The target was a DUF1048 domain-containing protein from Lactococcus.

Target sequence: MAEHRNIVDRMIGLEEKREFHEFENRAQKLGENYYEDYKELKKYIWHSGVTKWADFKFIFGQVLDLLEEAKIQDKELTDLIGPDVATFIDEMMDDNSWGKKQKNKLNKELKNGFR

Starting minibinder sequence: PTQAERLEAEVEKAIEANAGNPTISRLLKFLYRYVEKLKAARDPKERAVLKAIIDLLIRTLIRKAKSPALERYLRLILRVL

Here is the predicted structure of the unmutated complex.
């Protein structure tokens, strides 16, 4: 019973938990209004289907960087990145443009070979 | 070559040069997406929004750069924008 429950802890290690705590701490320092924005963004990210820690870490890091910048400029997040915040977040998870370039490069290389 | 095409080429070089730094490389790939959007965009209002986002992403990269060389390079790109 105890050992099988620890499988989840292995998937979400102590370092990941510490990093989440650090993100929460950064968010609380933003002040009430930006912390409310962070909470809504966190809720969205949790329901988005993201499963890898590297993706969570990248997204949360960028969200906090954006909210900190909004605070510095005394602006809303939507003033910085436009009204469709959800699409902006979704696109952070996807390197599709760079991946497409690498695909096209591979296909071009093989087409120009002895094939 | 257009301004967007020059910017694209510089971002490609930066991605390759920073392949060993996952955080920087991932941000550069995200920036690359918006440069591709700018290259394709025709509408002046859309282009203005895309340039503002690109500016923001470059400034984010500058804050995260721990290398004076990378920071200086990013600031030069920002001036061209």
């Amino acid at each position: 019973m105890a050992e099988h429950r620890n499988i989840v802890d292995r998937m979400i290690g102590l370092e990941e938990k510490r990093e989440f705590h650090e993100f929460e701490n950064r968010a609380q320092k933003l002040g009430e209004n930006y912390y409310e924005d962070y909470k809504e963004l966190k809720k969205y990210i949790w329901h988005s289907g993201v499963t890898k820690w590297a993706d969570f870490k990248f997204i949360f890091g960028q969200v906090l960087d954006l909210l900190e910048e909004a605070k510095i400029q005394d602006k809303e997040l939507t003033d910085l990145i436009g009204p469709d915040v959800a699409t902006f977040i979704d696109e952070m998870m996807d390197d599709n443009s760079w991946g497409k370039k690498q695909k096209n490069k591979l296909n071009k290389e093989l087409k120009n070979g002895f094939r | 070559p257009t301004q967007a095409e020059r910017l694209e080429a510089e971002v490609e070089k930066a991605i390759e040069a920073n392949a060993g730094n996952p955080t920087i490389s991932r941000l550069l790939k995200f920036l690359y997406r918006y440069v591709e959007k700018l290259k394709a965009a025709r509408d002046p209002k859309e282009r203005a929004v895309l340039k503002a986002i690109i500016d923001l992403l470059i400034r984010t990269l500058i804050r995260k750069a721990k290398s004076p060389a990378l920071e200086r390079y990013l600031r030069l790109i920002l001036r061209v924008l």

All structures here were modeled, and every effect on binding is an estimate that no experiment has tested.

## Trial 1: Ile15Glu

The edit Ile15Glu, in the binder's first helix, was predicted to diminish binding sharply. Isoleucine had rested against the target's Trp98, whereas the glutamate variant could not be placed reliably. A charged carboxylate was probably a poor substitute for hydrocarbon beside that aromatic ring. The starting sequence remained the working design.

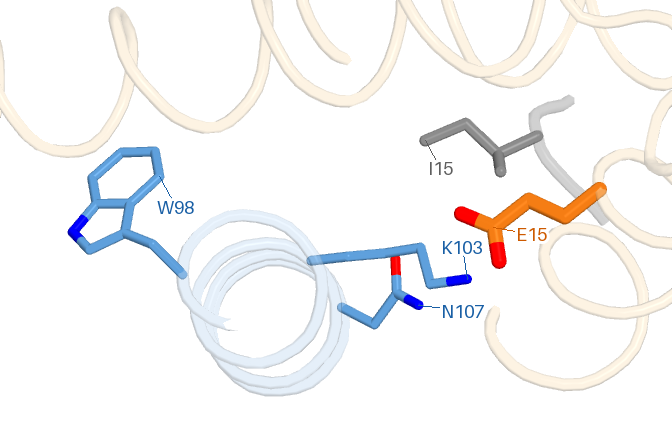
Ile15Glu near target Trp98, with the old side chain in gray, the new one in orange and target residues in blue. In every panel, a dashed line is a polar contact in that particular model; only those that persist from model to model count as bonds in the text.

## Trial 2: Leu56Phe

In the binder's third helix, Leu56Phe left predicted binding about the same and was not kept. Leucine had touched the target's Leu66, Glu69 and Leu80. Phenylalanine traded Leu80 for Asp65, while binder Ile53 picked up target Phe88. The larger ring seemed to redistribute the packing without improving it.

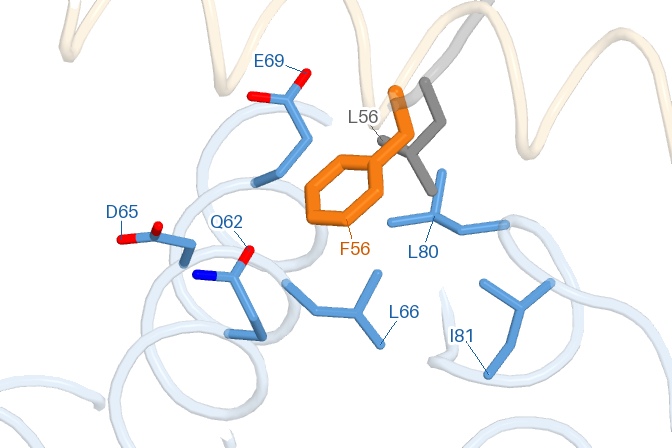
Leu56Phe among target Asp65, Leu66, Glu69 and Leu80.

## Trial 3: Thr60His

One turn along that helix, Thr60His made no appreciable difference to predicted binding. Histidine preserved threonine's contact with target Asp65 and added a hydrogen bond to target Gln62. Such a bond may gain little when both partners must give up water to form it. Threonine stayed.

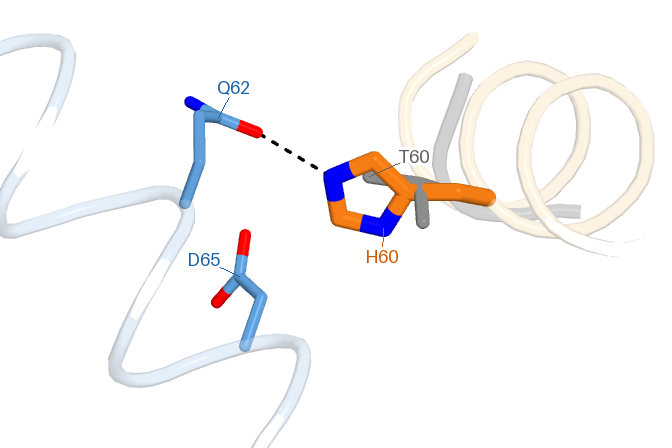
Thr60His beside target Gln62 and Asp65.

## Trial 4: Arg63Ser

Arg63Ser, also in the third helix, was predicted to diminish binding and was dropped. Arginine had formed a salt bridge with the target's Glu69. The variant's position on the target was uncertain, but a short, neutral serine could hardly have supplied the same reach or charge pairing.

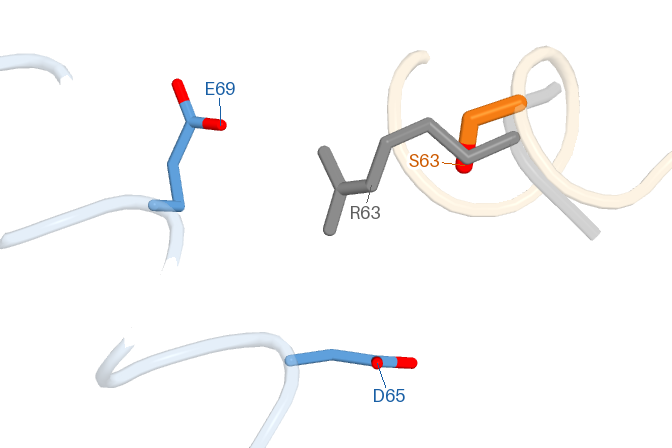
Arg63Ser with target Asp65 and Glu69.

## Trial 5: Leu56Lys

Predicted binding diminished with Leu56Lys, so leucine was retained. No dependable model showed where the lysine went. Although target Glu69 offered a possible charge partner, leucine's other neighbors had been the target's Leu66 and Leu80, and a charge was probably unwelcome between those nonpolar side chains.

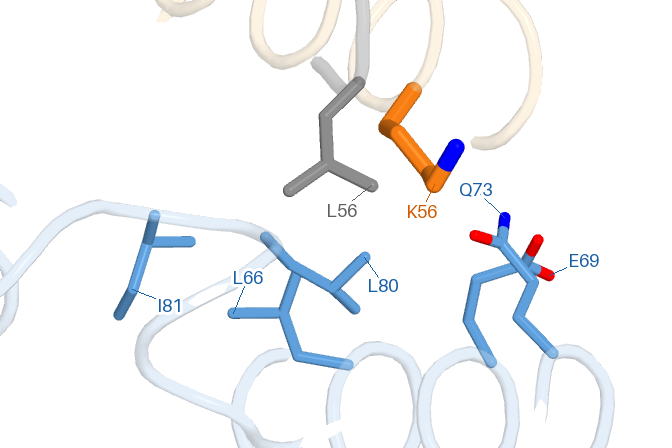
Leu56Lys near target Leu66, Glu69 and Leu80.

## Trial 6: Arg63Thr

The edit Arg63Thr was predicted to diminish binding and was set aside. Like serine, threonine removed the charge that had paired with target Glu69 and left the complex poorly defined. Together, the two results suggested that a small hydroxyl-bearing residue could not stand in for arginine here.

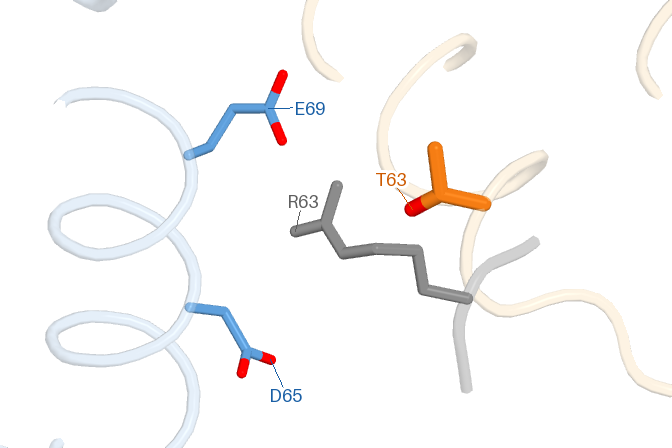
Arg63Thr alongside target Asp65 and Glu69.

## Trial 7: Arg26Phe and Leu56Lys

Combining Arg26Phe, in the binder's second helix, with Leu56Lys was predicted to diminish binding greatly, and neither was kept. Arg26 had lain against target Asp55 and Phe58, with a salt bridge to Asp55 and a hydrogen bond to the backbone of target Ala54. Phenylalanine could form neither polar link, and the variant had no trustworthy placement. Losing arginine probably added to the harm already seen with Leu56Lys, though Arg26Phe was never tried alone.

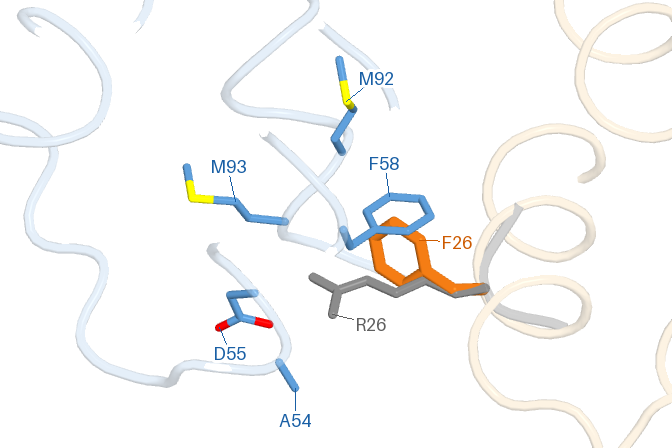
Arg26Phe, overlaid on the earlier design's pose, near target Ala54, Asp55 and Phe58.

## Trial 8: Leu27Tyr and Lys64Asn

Together, Leu27Tyr in the second helix and Lys64Asn in the third left predicted binding essentially unchanged. Tyrosine touched target Phe58 and Gln62, as leucine had, and asparagine replaced lysine's salt bridge to target Asp65 with a hydrogen bond. Binder Arg26 and Phe30 gained contacts, while binder Arg63 lost its bridge to target Glu69. Gains and losses may have balanced, and the pair was not adopted.

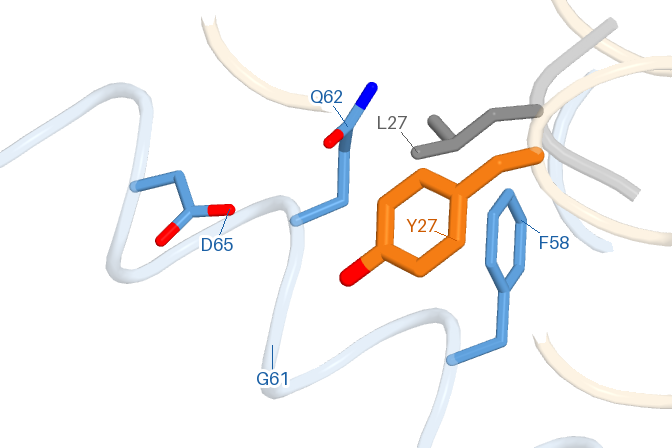
Leu27Tyr beside target Phe58 and Gln62.

## Trial 9: Tyr34Asp

In the second helix, Tyr34Asp was predicted to diminish binding severely and was discarded. Tyrosine had leaned on target Phe88 and hydrogen-bonded to target Glu91. The new arrangement was unresolved, but aspartate presumably both gave up the aromatic packing and brought a negative charge toward that glutamate.

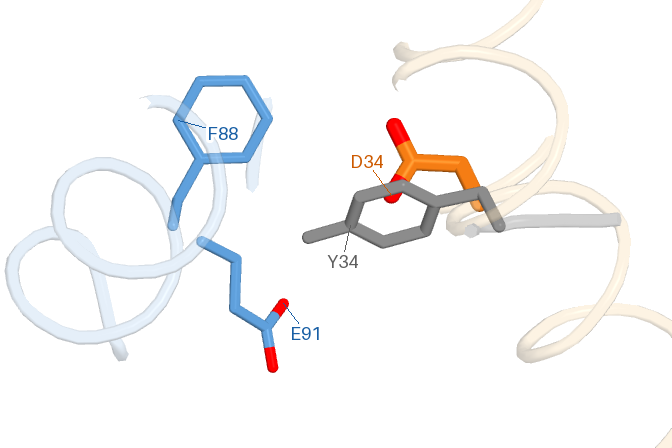
Tyr34Asp with target Phe88 and Glu91.

## Trial 10: Arg33Lys

At the neighboring position, Arg33Lys was predicted to boost binding greatly, and it entered the working design. Arginine had touched target Glu91 and formed a salt bridge with target Asp94. Lysine bridged to both, hydrogen-bonded to their backbones and to target Asn96, and touched target Asp95. Its compact ammonium group apparently fitted this cluster of oxygen atoms better than arginine's broad, flat tip.

Nearby, binder Lys29 gained a salt bridge to target Asp95, and binder Arg26 a hydrogen bond to the backbone of target Met92. Binder Tyr34 exchanged its hydrogen bond to Glu91 for packing.

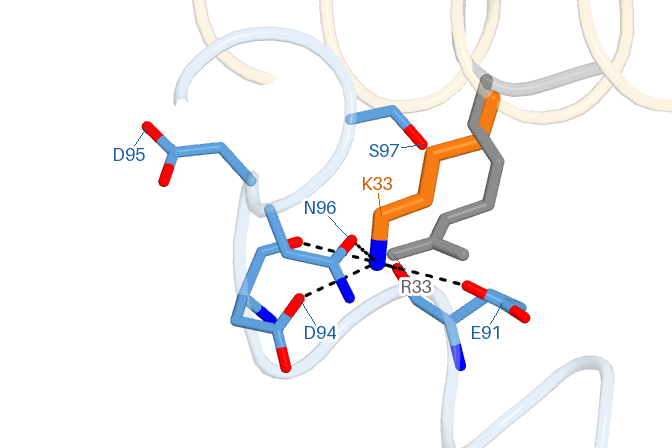
Arg33Lys among target Glu91, Asp94, Asp95 and Asn96.

## Trial 11: Phe30Lys

Against this new working design, the second-helix edit Phe30Lys was predicted to diminish binding sharply and was rejected. Phenylalanine had nestled against the target's Phe88, Glu91 and Met92, while the lysine variant found no convincing fit. Burying a charge beside Phe88 and Met92 likely cost more than Glu91 could repay.

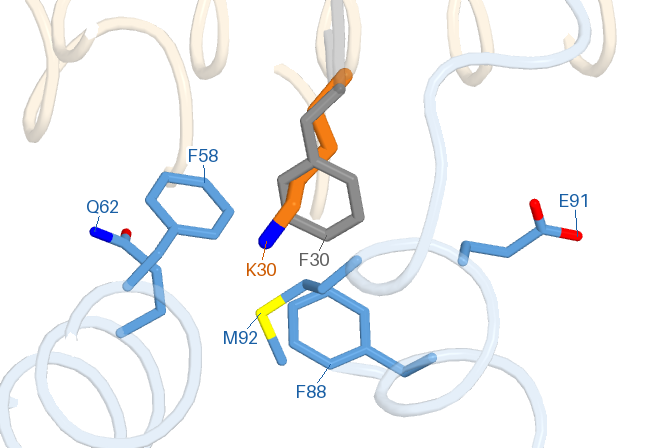
Phe30Lys, overlaid on the earlier design's pose, near target Phe88, Glu91 and Met92.

## Trial 12: Leu56Phe

Tried with Lys33 in place, Leu56Phe again had little effect on predicted binding and was not kept. Leucine now only grazed target Leu66, Glu69 and Ile81, whereas phenylalanine sat against Asp65, Leu66 and Glu69. That closer packing may have been offset elsewhere, since binder Lys29 lost target Asp95 and binder Arg26 lost its bond to target Met92.

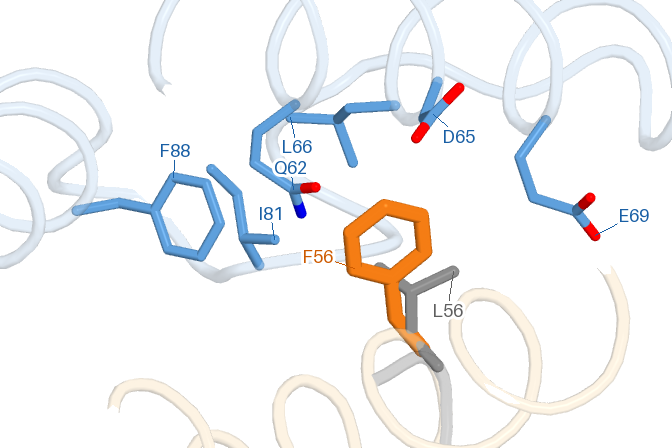
Leu56Phe surrounded by target Asp65, Leu66, Glu69 and Ile81.

## Trial 13: Phe30Asn

With Phe30Asn, predicted binding diminished greatly, and the working design stood. Asparagine hydrogen-bonded to target Gln62 in place of the packing against target Phe88, Glu91 and Met92. Binder Lys29 and Lys33 also lost their respective salt bridges to target Asp95 and Glu91. As with lysine, a polar residue seemed ill suited to this largely nonpolar patch.

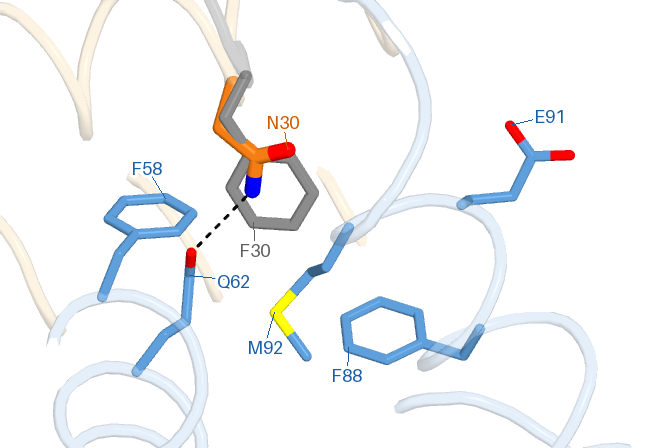
Phe30Asn with target Gln62, Phe88, Glu91 and Met92.

## Trial 14: Phe30Leu

Phe30Leu was predicted to boost binding and joined Lys33 in the working design. Leucine met the same target residues as phenylalanine, Phe88, Glu91 and Met92, so the site appeared to need nonpolar character more than a ring. The smaller side chain may have let the helices settle differently: binder Pro22 replaced Leu27 against target Phe58, Arg26 bridged to target Asp95, and Leu56 regained target Leu80.

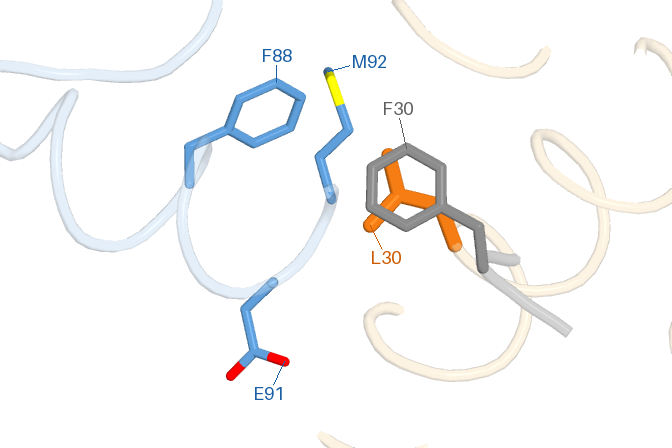
Phe30Leu beside target Phe88, Glu91 and Met92.

## Trial 15: Ala52Asn

In the third helix, Ala52Asn was predicted to diminish binding and was dropped. Alanine had only brushed target Leu80, and asparagine hydrogen-bonded to that residue's backbone. Other contacts shifted too, with binder Leu30 leaving target Phe88 and Arg26 losing its bridge to target Asp95. Stripping water from the amide may have been costly, but the contacts gave no clear explanation.

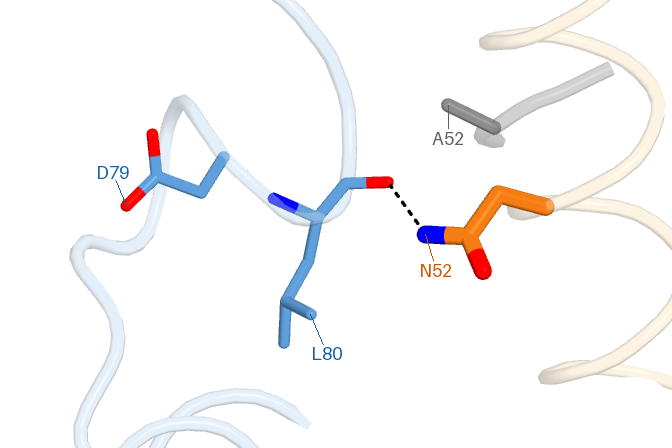
Ala52Asn near target Asp79 and Leu80.

## Trial 16: Leu27Ala and Leu56Ala

The paired edits Leu27Ala and Leu56Ala were predicted to boost binding, and both were carried forward. Leu27 had pressed on target Gln62, which alanine scarcely reached. Ala56 kept target Leu80 but let go of Leu66 and Glu69. Meanwhile, the backbones of binder Ile53 and target Leu80 formed a hydrogen bond, and binder Tyr32 met target Ser97.

Less bulk may have allowed a closer approach, though neither edit could be credited alone. The Leu30 and Arg26 contacts lost in the previous trial disappeared here too, suggesting that they were dispensable.

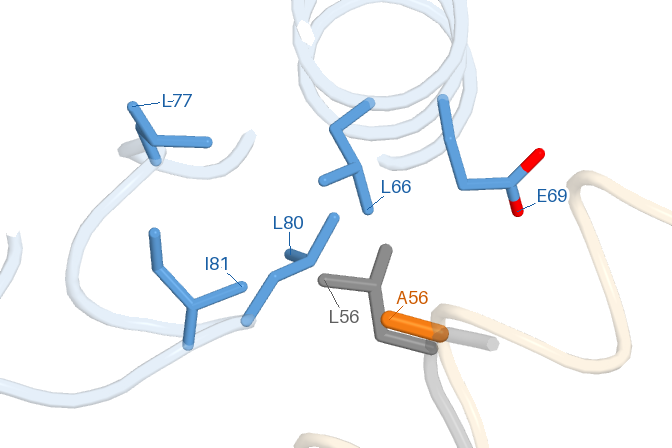
Leu56Ala with target Leu66, Glu69 and Leu80.

## Trial 17: Lys29Arg

Predicted binding held roughly steady with Lys29Arg, in the second helix, so lysine stayed. Both side chains lay along the target's Asp95 and Trp98, and arginine added a salt bridge to Asp95. Either long, positive residue seemed adequate, and the extra bridge brought no evident benefit.

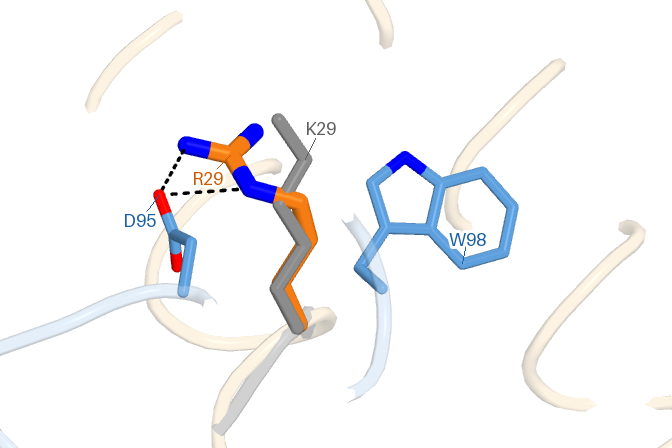
Lys29Arg alongside target Asp95 and Trp98.

## Trial 18: Ile15Phe

Back in the first helix, Ile15Phe was predicted to diminish binding and was not adopted. Both residues touched target Trp98, so the contacts did not explain the difference. Taken with the glutamate result, it suggested that shape mattered here as well as nonpolar character.

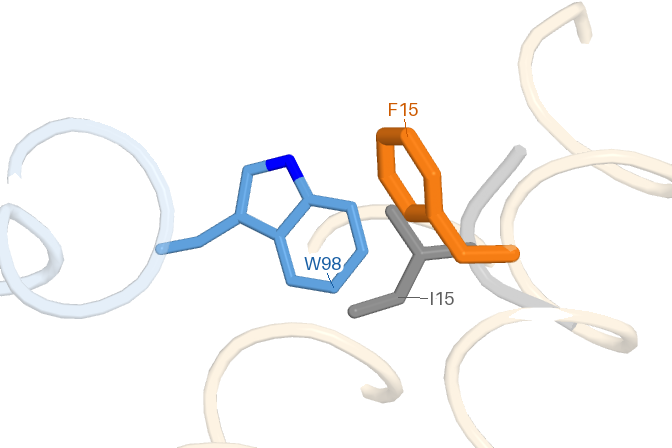
Ile15Phe beside target Trp98.

## Trial 19: Ala27Trp

Ala27Trp was predicted to diminish binding, and alanine remained. Where alanine had skimmed target Phe58 and Gln62, tryptophan pressed on Gln62, Asp65 and Leu66 and hydrogen-bonded to Asp65. However, binder Arg26 lost its packing and salt bridge with target Asp55, and the backbone bond between binder Ile53 and target Leu80 vanished. The large ring may have made its own contacts by displacing others.

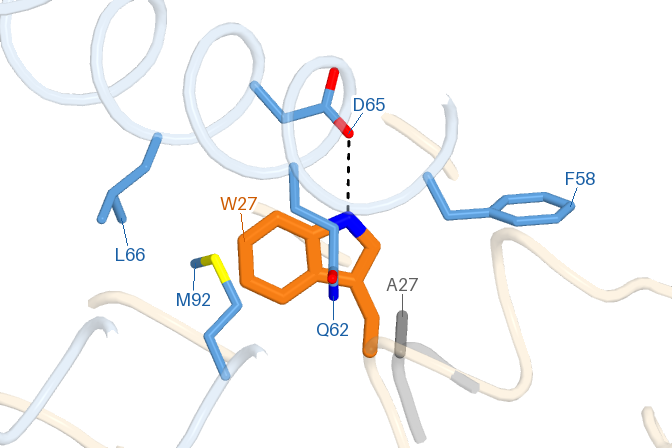
Ala27Trp among target Phe58, Gln62, Asp65 and Leu66.

## The best design and what the target favored

The best design carried Leu27Ala, Phe30Leu, Arg33Lys and Leu56Ala, which together were predicted to boost binding greatly over the start.

Final sequence: PTQAERLEAEVEKAIEANAGNPTISRALKLLYKYVEKLKAARDPKERAVLKAIIDALIRTLIRKAKSPALERYLRLILRVL

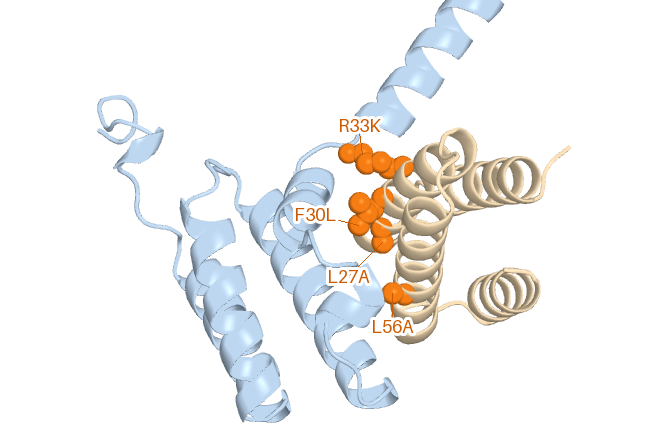
The final complex, with the target in pale blue, the binder in pale orange and side chains that differ from the start as orange spheres.

The predictions favored a binder that met this target's acidic surface with positive side chains. The clearest case was lysine at 33, preferred over arginine against target Glu91 and Asp94. Arg63 paired with target Glu68 and Glu69, and Arg26 with target Asp55. Lys37 and Lys64 added bridges to target Glu91 and Asp65, respectively, although their individual worth was untested.

Among those charges, the predictions favored well-fitted hydrophobic packing: isoleucine at 15 against target Trp98, leucine at 30 against target Met92 and Glu91, and tyrosine at 34 against target Phe88 and Glu91. Alanines were favored as a pair at 27 and 56, in a model where the backbone of binder Ile53 bonded to that of target Leu80.

The predictions argued against the charged or polar replacements tried at binder positions 15, 30, 34, 52 and 56, against short neutral residues at 63, and against phenylalanine at 15 or tryptophan at 27. Extra contacts alone were a poor guide, and the favored side chains appeared to be those that suited their own site while leaving room for the rest of the interface.